# Mutating a nanobody against an acyl-CoA thioesterase

The target is an acyl-CoA thioesterase from Cytophagales. Its binding site spans an N-terminal strand, a helix and neighbouring strands and loops, and mixes many acidic side chains with a few hydrophobic ones.

Target sequence: MKEFSLDIDINSEDIDELGHVNNIVYLKWVQETARAHWENVAPSEMQDQNIWVVLRHEIDYKKEILINDNIQTKTKVLNMKGPLSKRQVEIYSNNILAAKAVTTWCLLNKDTRKPRNISKEYEMLFL

Starting binder, a 113-residue nanobody: QVQLVESGGGLVQPGRSLRLSCAASGYTISRLVMAWYRQAPGKQRELVASIRGSGSAEYADSVKGRFTISRDNGKNTVYLQMNSLKPEDTAVYYCNVESIDYWGQGTQVTVSS

Backbone model:
């Protein structure tokens, strides 16, 4: 099981009027983290031929995040079935778990935009 | 896919220093956890040091106080300063994004009289 980590920069635009990171921004980081993992692991031809789209986010918010907090995300693929991949992303603020998400992604052929089954070679890169 | 090229290895006497470099291309590494690993003949690859995007570093016990990992995000490069080298530091040194499971050729460090 392969874990990938990403340090996250908080922008002033991410902060609501109460001084907390807006809950929508957590999902932005979830997707950024998944994209970074794919971009670092997948060979360029796989990236050229395929795209991922989100079908579902499930997220538990555990801790508010402030502008000066040090943010790191950690992600791993939990399973893959047909064209679907379930991915966990954890968001840590100052080394404390602030949110945990499970996202269902669907693999599409980049040209036709139709779902494509995830091959064994793909599974071995991420599981 | 990020591409990483290690350099700076060589043959040195015990007690001397070397500085390894890890140049990255194809992706900006500034937010990635970067690490140095080493593998001696007949042994498993082991983590030597890691550095977060924030600059926070961690070290294996065997190298604490002697090795320093650093990064220069402007050059998209990670370094390992190796001081007070010992024969047991002899290994091929690899740079990688932490937890990614494919590897370059590495750079050989040999410490011997």
């Amino acid at each position: 099981m392969k874990e990938f980590s990403l340090d996250i920069d908080i922008n002033s635009e991410d902060i609501d009027e109460l001084g907390h990171v807006n809950n929508i921004v957590y999902l932005k980081w979830v997707q950024e983290t998944a994209r970074a993992h794919w971009e670092n692991v997948a060979p360029s031809e796989m990236q050229d031929q395929n795209i991922w789209v989100v079908l579902r986010h499930e997220i538990d918010y555990k801790k508010e995040i402030l502008i000066n907090d040090n943010i790191q995300t950690k992600t791993k693929v939990l399973n893959m079935k047909g064209p679907l991949s379930k991915r966990q992303v954890e968001i840590y603020s100052n080394n404390i778990l602030a949110a945990k998400a499970v996202t269902t992604w669907c693999l599409l052929n980049k040209d036709t935009r139709k779902p494509r089954n995830i091959s064994k070679e793909y599974e071995m890169l991420f599981l | 896919q990020v591409q990483l090229v290690e350099s700076g290895g060589g043959l040195v006497q015990p007690g001397r220093s070397l500085r390894l470099s890890c140049a990255a291309s194809g992706y900006t590494i500034s937010r990635l956890v970067m690490a140095w690993y080493r593998q001696a003949p007949g042994k498993q690859r082991e983590l030597v040091a890691s550095i977060r995007g924030s600059g926070s570093a961690e070290y294996a016990d065997s190298v604490k106080g002697r090795f320093t990992i650093s990064r220069d995000n402007g050059k998209n490069t990670v370094y390992l300063q190796m001081n007070s080298l010992k024969p047991e530091d002899t290994a091929v040194y690899y740079c990688n994004v932490e937890s990614i499971d494919y590897w370059g050729q590495g750079t050989q460090v040999t410490v011997s009289s």

Residues are numbered sequentially along each chain, without an antibody numbering scheme. All structures and binding effects here are computed, not measured. Each mutant is made from the template, the best design so far, and compared with it.

## 1. V33Y

Problem: The binder's V33, in CDR1, only grazes target S5 and Q72. How is V33Y predicted to alter the interaction?

Solution: The predicted interaction is greatly diminished, so the starting design remains the template. No reliable binding pose emerges. A tyrosine ring may be too large for the space that valine occupies.

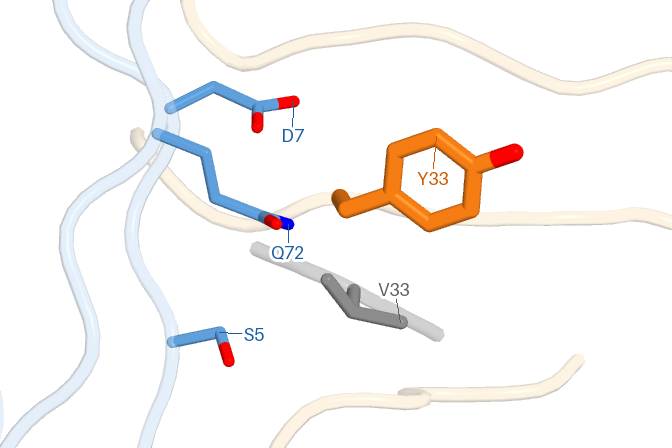
V33Y near target S5, D7 and Q72, with the old side chain gray, the new one orange and target residues blue. Here and below, any dashes link polar atoms that lie close in one sampled model; the discussion ignores those that don't recur across predictions.

## 2. S54R

Problem: In CDR2, the backbone of S54 hydrogen-bonds to target D7. Is S54R expected to be a stronger binder than the template, or a weaker one?

Solution: Neither; predicted binding is about equivalent, and serine stays. R54 keeps the backbone bond, forms a salt bridge with target D7, lies against D7 and N70, and hydrogen-bonds to the target backbone at I8 and I71. The cost of immobilizing a long, flexible side chain may cancel these gains.

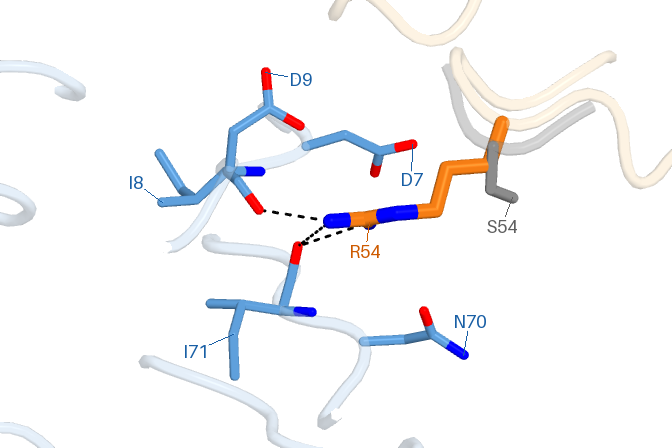
S54R with target D7, I8, D9, N70 and I71.

## 3. S30R

Problem: S30, in CDR1, has no lasting contact with the target. After S30R, is the binder predicted to attach better than before?

Solution: Yes, it is predicted to attach better, and this mutant becomes the template. R30 forms a salt bridge with target D9, while binder Q1 gains a hydrogen bond to the backbone of target V41 and contact with A42. The benefit probably comes from pairing a previously idle position with an available negative charge.

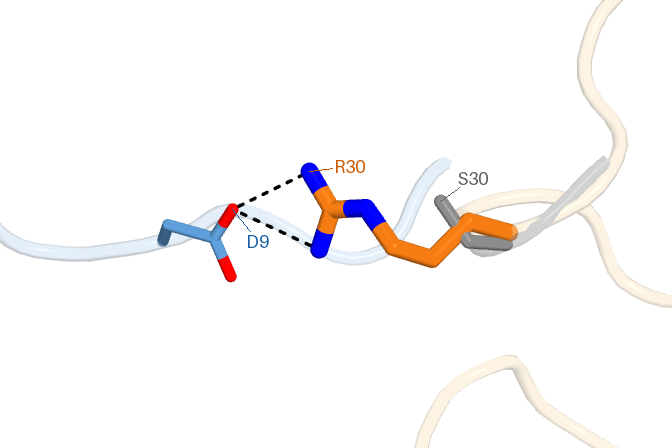
S30R beside target D9.

## 4. Y27H/D101S

Problem: Y27, in CDR1, rests against target E39 and N40 and hydrogen-bonds to E39. D101, in CDR3, forms a salt bridge with target K2. Does Y27H/D101S raise predicted binding?

Solution: It doesn't; computed binding is about flat, and the template is unchanged. H27 hydrogen-bonds to both target E39 and N40, but S101 only brushes K2, and binder I100 and Y102 lose their contacts with target N40. Gains and losses may balance.

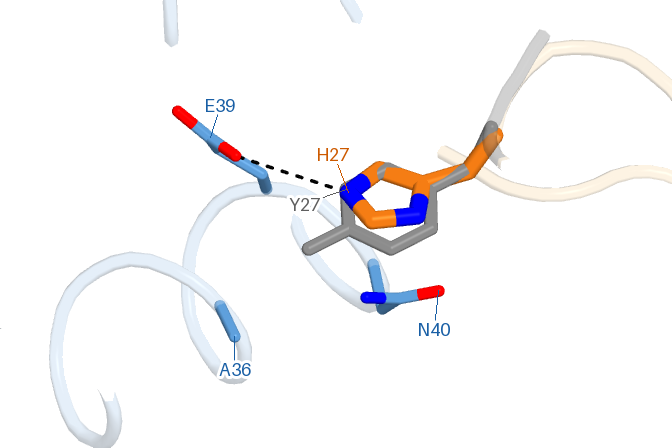
Y27H with target A36, E39 and N40.

## 5. R31N/D101W

Problem: R31, in CDR1, lies against target L6 and D7, bonds backbone to backbone with D7, and forms a salt bridge with E32. Binder D101 pairs with target K2. What does R31N/D101W do to the modelled interaction?

Solution: The modelled interaction is sharply diminished, with no dependable pose, and neither mutation is kept. Each removes a charge used in a salt bridge, so either or both could be responsible.

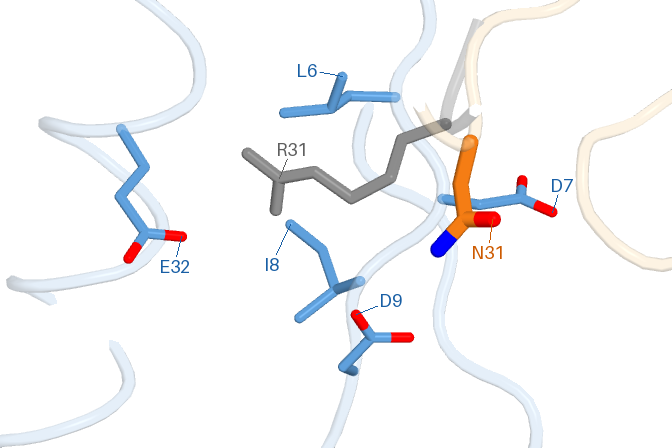
R31N laid onto the template's pose, near target L6, D7 and E32.

## 6. S99T

Problem: S99, in CDR3, touches target E3 and hydrogen-bonds to its backbone. Which better describes S99T in the prediction: a stronger binder or a weaker one?

Solution: A weaker predicted binder, so serine stays. T99 keeps both contacts, but elsewhere binder Q1 leaves target A42, and binder Y27 and R52 lose hydrogen bonds to target E39 and N70, respectively. Threonine's extra methyl group may nudge the whole nanobody out of alignment.

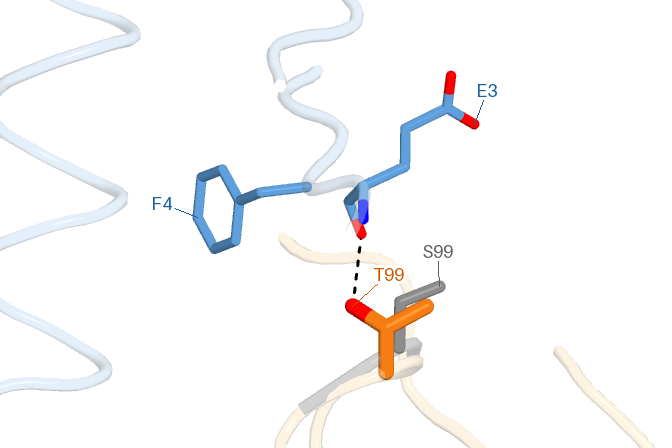
S99T beside target E3 and F4.

## 7. R31D/R52L

Problem: Binder R31 contacts target L6, D7 and E32. R52, in CDR2, lies against target D7 and Q72, with a salt bridge to D7 and a hydrogen bond to N70. Would R31D/R52L be expected to attach better?

Solution: No, it is predicted to attach far less well and is set aside. It cannot be placed reliably on the target. Removing two positive charges and adding a negative one probably suits this acidic surface poorly, though each mutation's share is unknown.

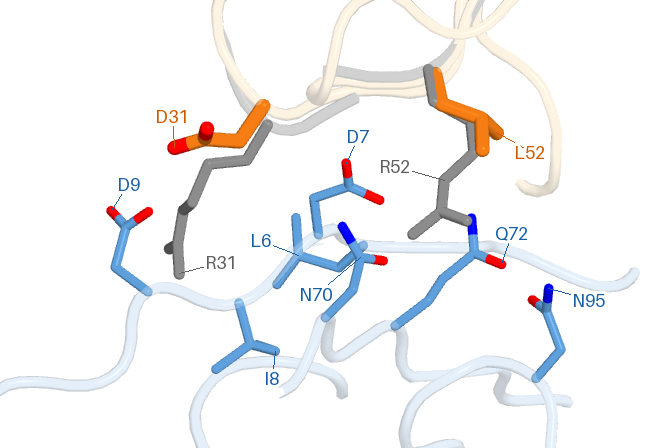
R31D/R52L laid onto the template's pose, near target L6, D7, N70 and Q72.

## 8. R31E

Problem: Binder R31 sits along target L6 and D7 and pairs with E32. Does R31E raise computed binding?

Solution: It doesn't; it lowers predicted binding steeply, and arginine stays. No convincing pose is found. Glutamate cannot replace the salt bridge and is probably repelled by target E32 and the nearby aspartates.

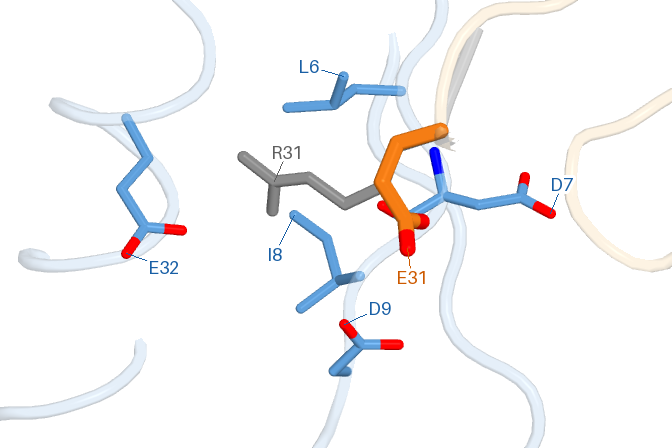
R31E laid onto the template's pose, near target D7, D9 and E32.

## 9. L32K

Problem: The binder's L32, in CDR1, nestles against target F4. How does L32K change the predicted interaction?

Solution: The predicted interaction is much diminished, the pose becomes uncertain, and leucine stays. Lysine likely puts a charge where the phenyl ring needs a nonpolar neighbour. Even on an acidic target, the value of a positive charge seems to depend on its immediate surroundings.

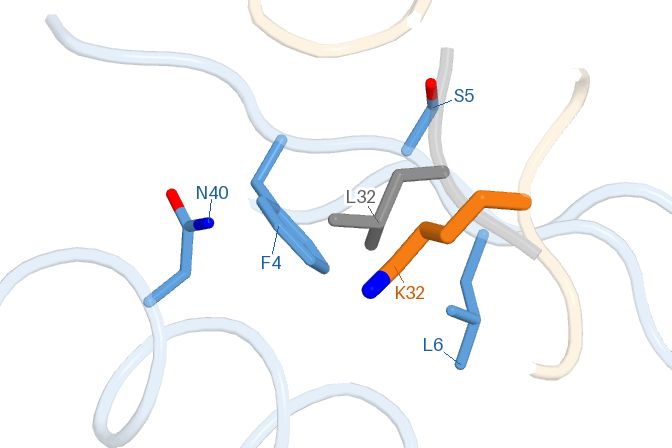
L32K with target F4, S5, L6 and N40.

## 10. R31N

Problem: Binder R31 touches target L6 and D7 and forms its salt bridge with E32. Is R31N alone predicted to be a stronger binder than the template, or a weaker one?

Solution: A far weaker one by prediction, with no trustworthy pose, so it is dropped. The loss occurs even without D101W. Since a neutral replacement fails as an acidic one does, arginine's reach and positive charge probably matter in themselves.

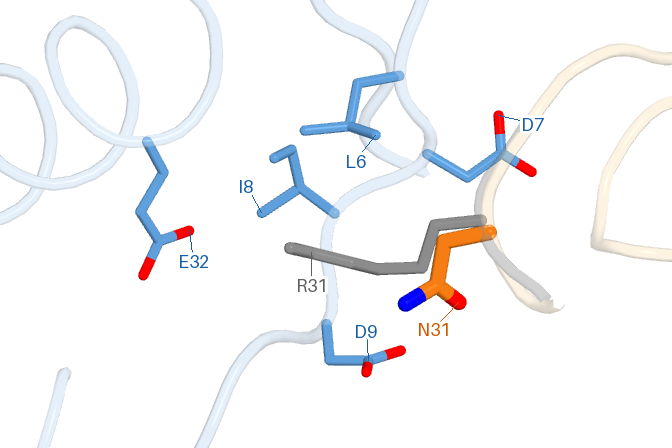
R31N laid onto the template's pose, with target L6, D7, I8, D9 and E32.

## 11. R52H

Problem: Binder R52 forms a salt bridge with target D7, hydrogen-bonds to N70 and leans on Q72. After R52H, does the modelled binder attach better?

Solution: No, it is predicted to attach less well, and arginine stays. H52 makes only a hydrogen bond to target D7. Binder Y27, S54 and Y102 also lose hydrogen bonds, to target E39, D7 and N40, respectively. Shorter and mostly uncharged, histidine probably cannot anchor CDR2 as arginine does.

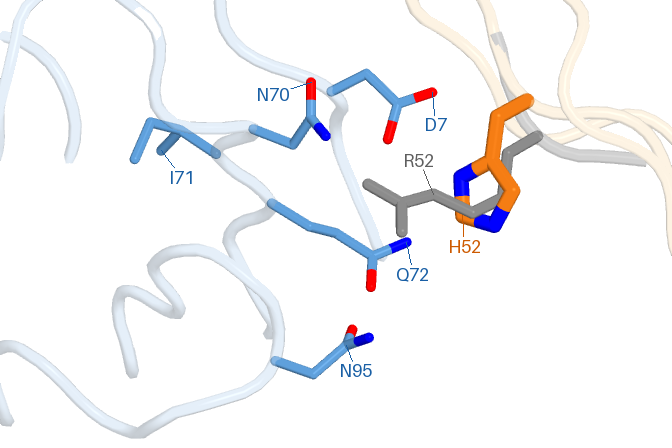
R52H with target D7, N70 and Q72.

## 12. R52N/I100A

Problem: Binder R52 engages target D7, N70 and Q72, while I100, in CDR3, rests against target N40 and V41. Is R52N/I100A expected to raise binding?

Solution: It isn't; predicted binding falls greatly, no clear pose emerges, and the template stands. Losing a salt bridge and trimming a hydrophobic contact may loosen two parts of the interface at once, but the effects cannot be separated.

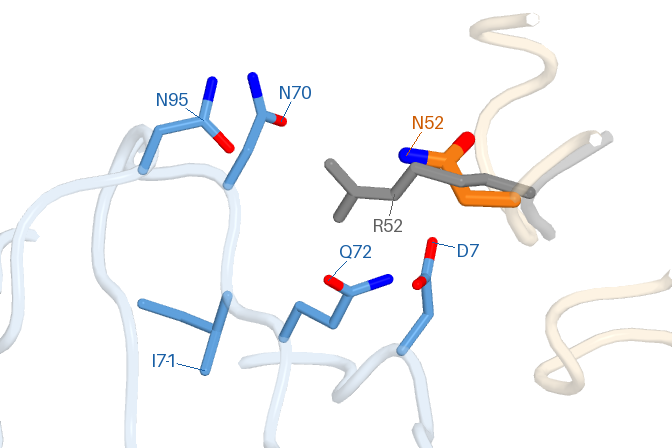
R52N with target D7, N70, Q72 and N95.

## 13. S54N

Problem: Binder S54 uses its backbone to hydrogen-bond to target D7. How does S54N alter the computed interaction?

Solution: The computed interaction is enhanced, and S54N joins S30R in the template. N54 makes the same backbone bond, while neighbouring binder G53 loses its own bond to target D7. These contacts do not explain the improvement.

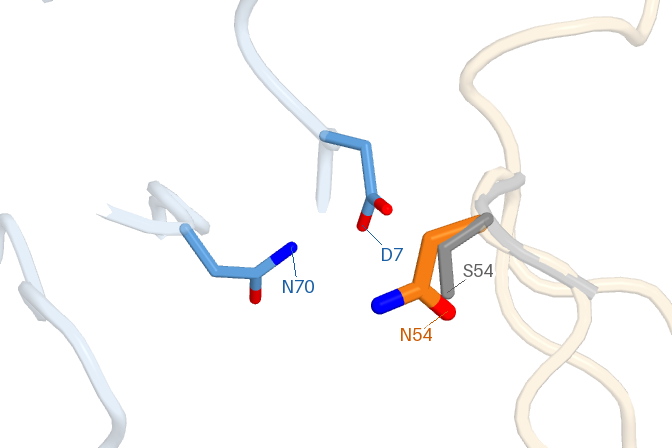
S54N beside target D7 and N70.

## 14. R30K/E98R

Problem: Binder R30 forms a salt bridge with target D9, and E98, in CDR3, just reaches target E3. Should R30K/E98R be a stronger or a weaker predicted binder?

Solution: A much weaker predicted binder, so neither mutation is kept. K30 retains the salt bridge, and R98 still only skims target E3. Binder G53 regains its bond to target D7, while binder Y102 loses its bond to the backbone of target N40. Such modest changes neither explain the large drop nor single out either mutation.

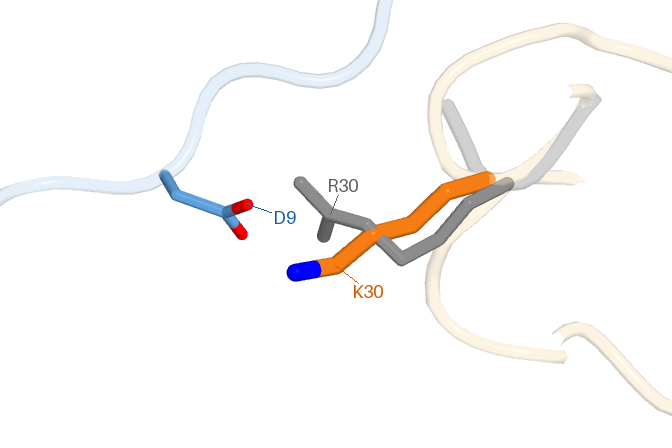
R30K beside target D9.

## 15. Y27I/S99Q

Problem: Binder Y27 lies against target E39 and N40 and hydrogen-bonds to E39, while binder S99 bonds to the backbone of target E3. Is Y27I/S99Q predicted to attach better?

Solution: No, it is expected to attach far less well, with no settled pose, and the template stays. Isoleucine lacks tyrosine's ring and hydroxyl, and glutamine may be too long for serine's close approach to the backbone. Either change could contribute.

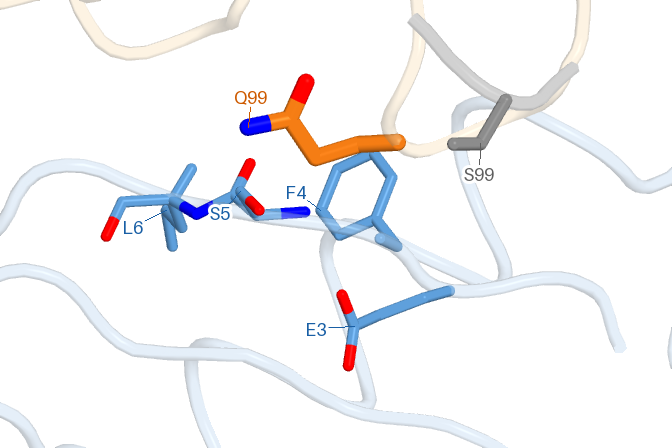
S99Q laid onto the template's pose, near target E3, F4, S5 and L6.

## 16. T28S/I100V

Problem: T28, in CDR1, makes no persistent target contact, and binder I100 rests on target V41. Does T28S/I100V raise predicted binding?

Solution: It does; predicted binding rises, and both mutations are kept. S28 still has no regular partner, and V100 only lightly touches target N40 and V41. Each side chain loses a carbon, which might let the loops settle more easily, but the contacts give no clear explanation and neither mutation can be credited alone.

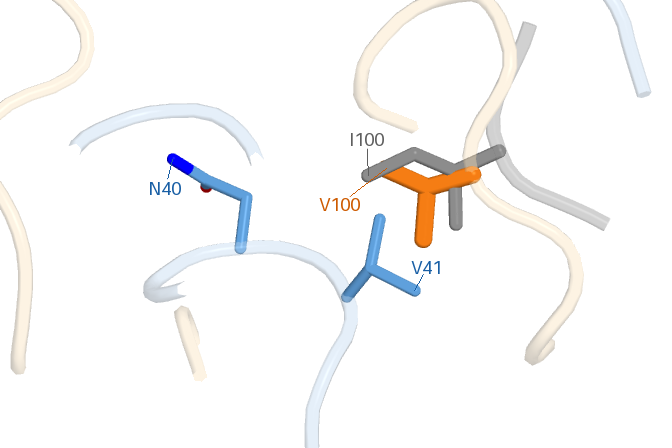
I100V beside target N40 and V41.

## What the predictions favor

The best design is S30R/S54N/T28S/I100V. It is predicted to bind far better than the starting nanobody, and its interface is modelled with confidence.

Its sequence: QVQLVESGGGLVQPGRSLRLSCAASGYSIRRLVMAWYRQAPGKQRELVASIRGNGSAEYADSVKGRFTISRDNGKNTVYLQMNSLKPEDTAVYYCNVESVDYWGQGTQVTVSS

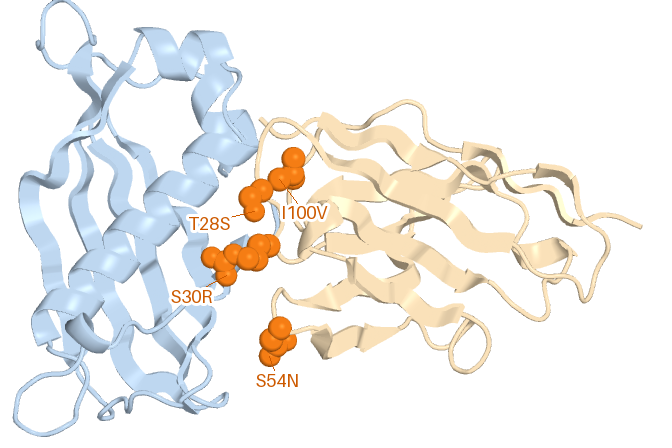
The whole final complex, with the target pale blue, the binder pale orange and side chains that differ from the start as orange spheres.

The predictions favor long, positive side chains aimed at particular acids: binder R30 at target D9, binder R31 at target E32, and binder R52 at target D7. Every mutant that replaces R31 or R52 fares worse. Hydrogen bonds support these anchors, running from the backbones of binder R31 and N54 to target D7, from binder S99 to target E3, and from binder Q1 to target E39 and V41.

They also favor a hydrophobic leucine at binder position 32 against target F4, and compact side chains at 33 and 99. Asparagine is preferred at 54, where arginine's extra contacts bring no gain. A hydrogen-bonding ring appears to suit position 27, facing target E39 and N40, and binder S28 and V100 are favored as a pair.

The changes to avoid, by these predictions, are shortening or neutralizing the binder's arginines at 31 and 52, placing an acid at 31 or a lysine at 32, and adding bulk at 33 or 99.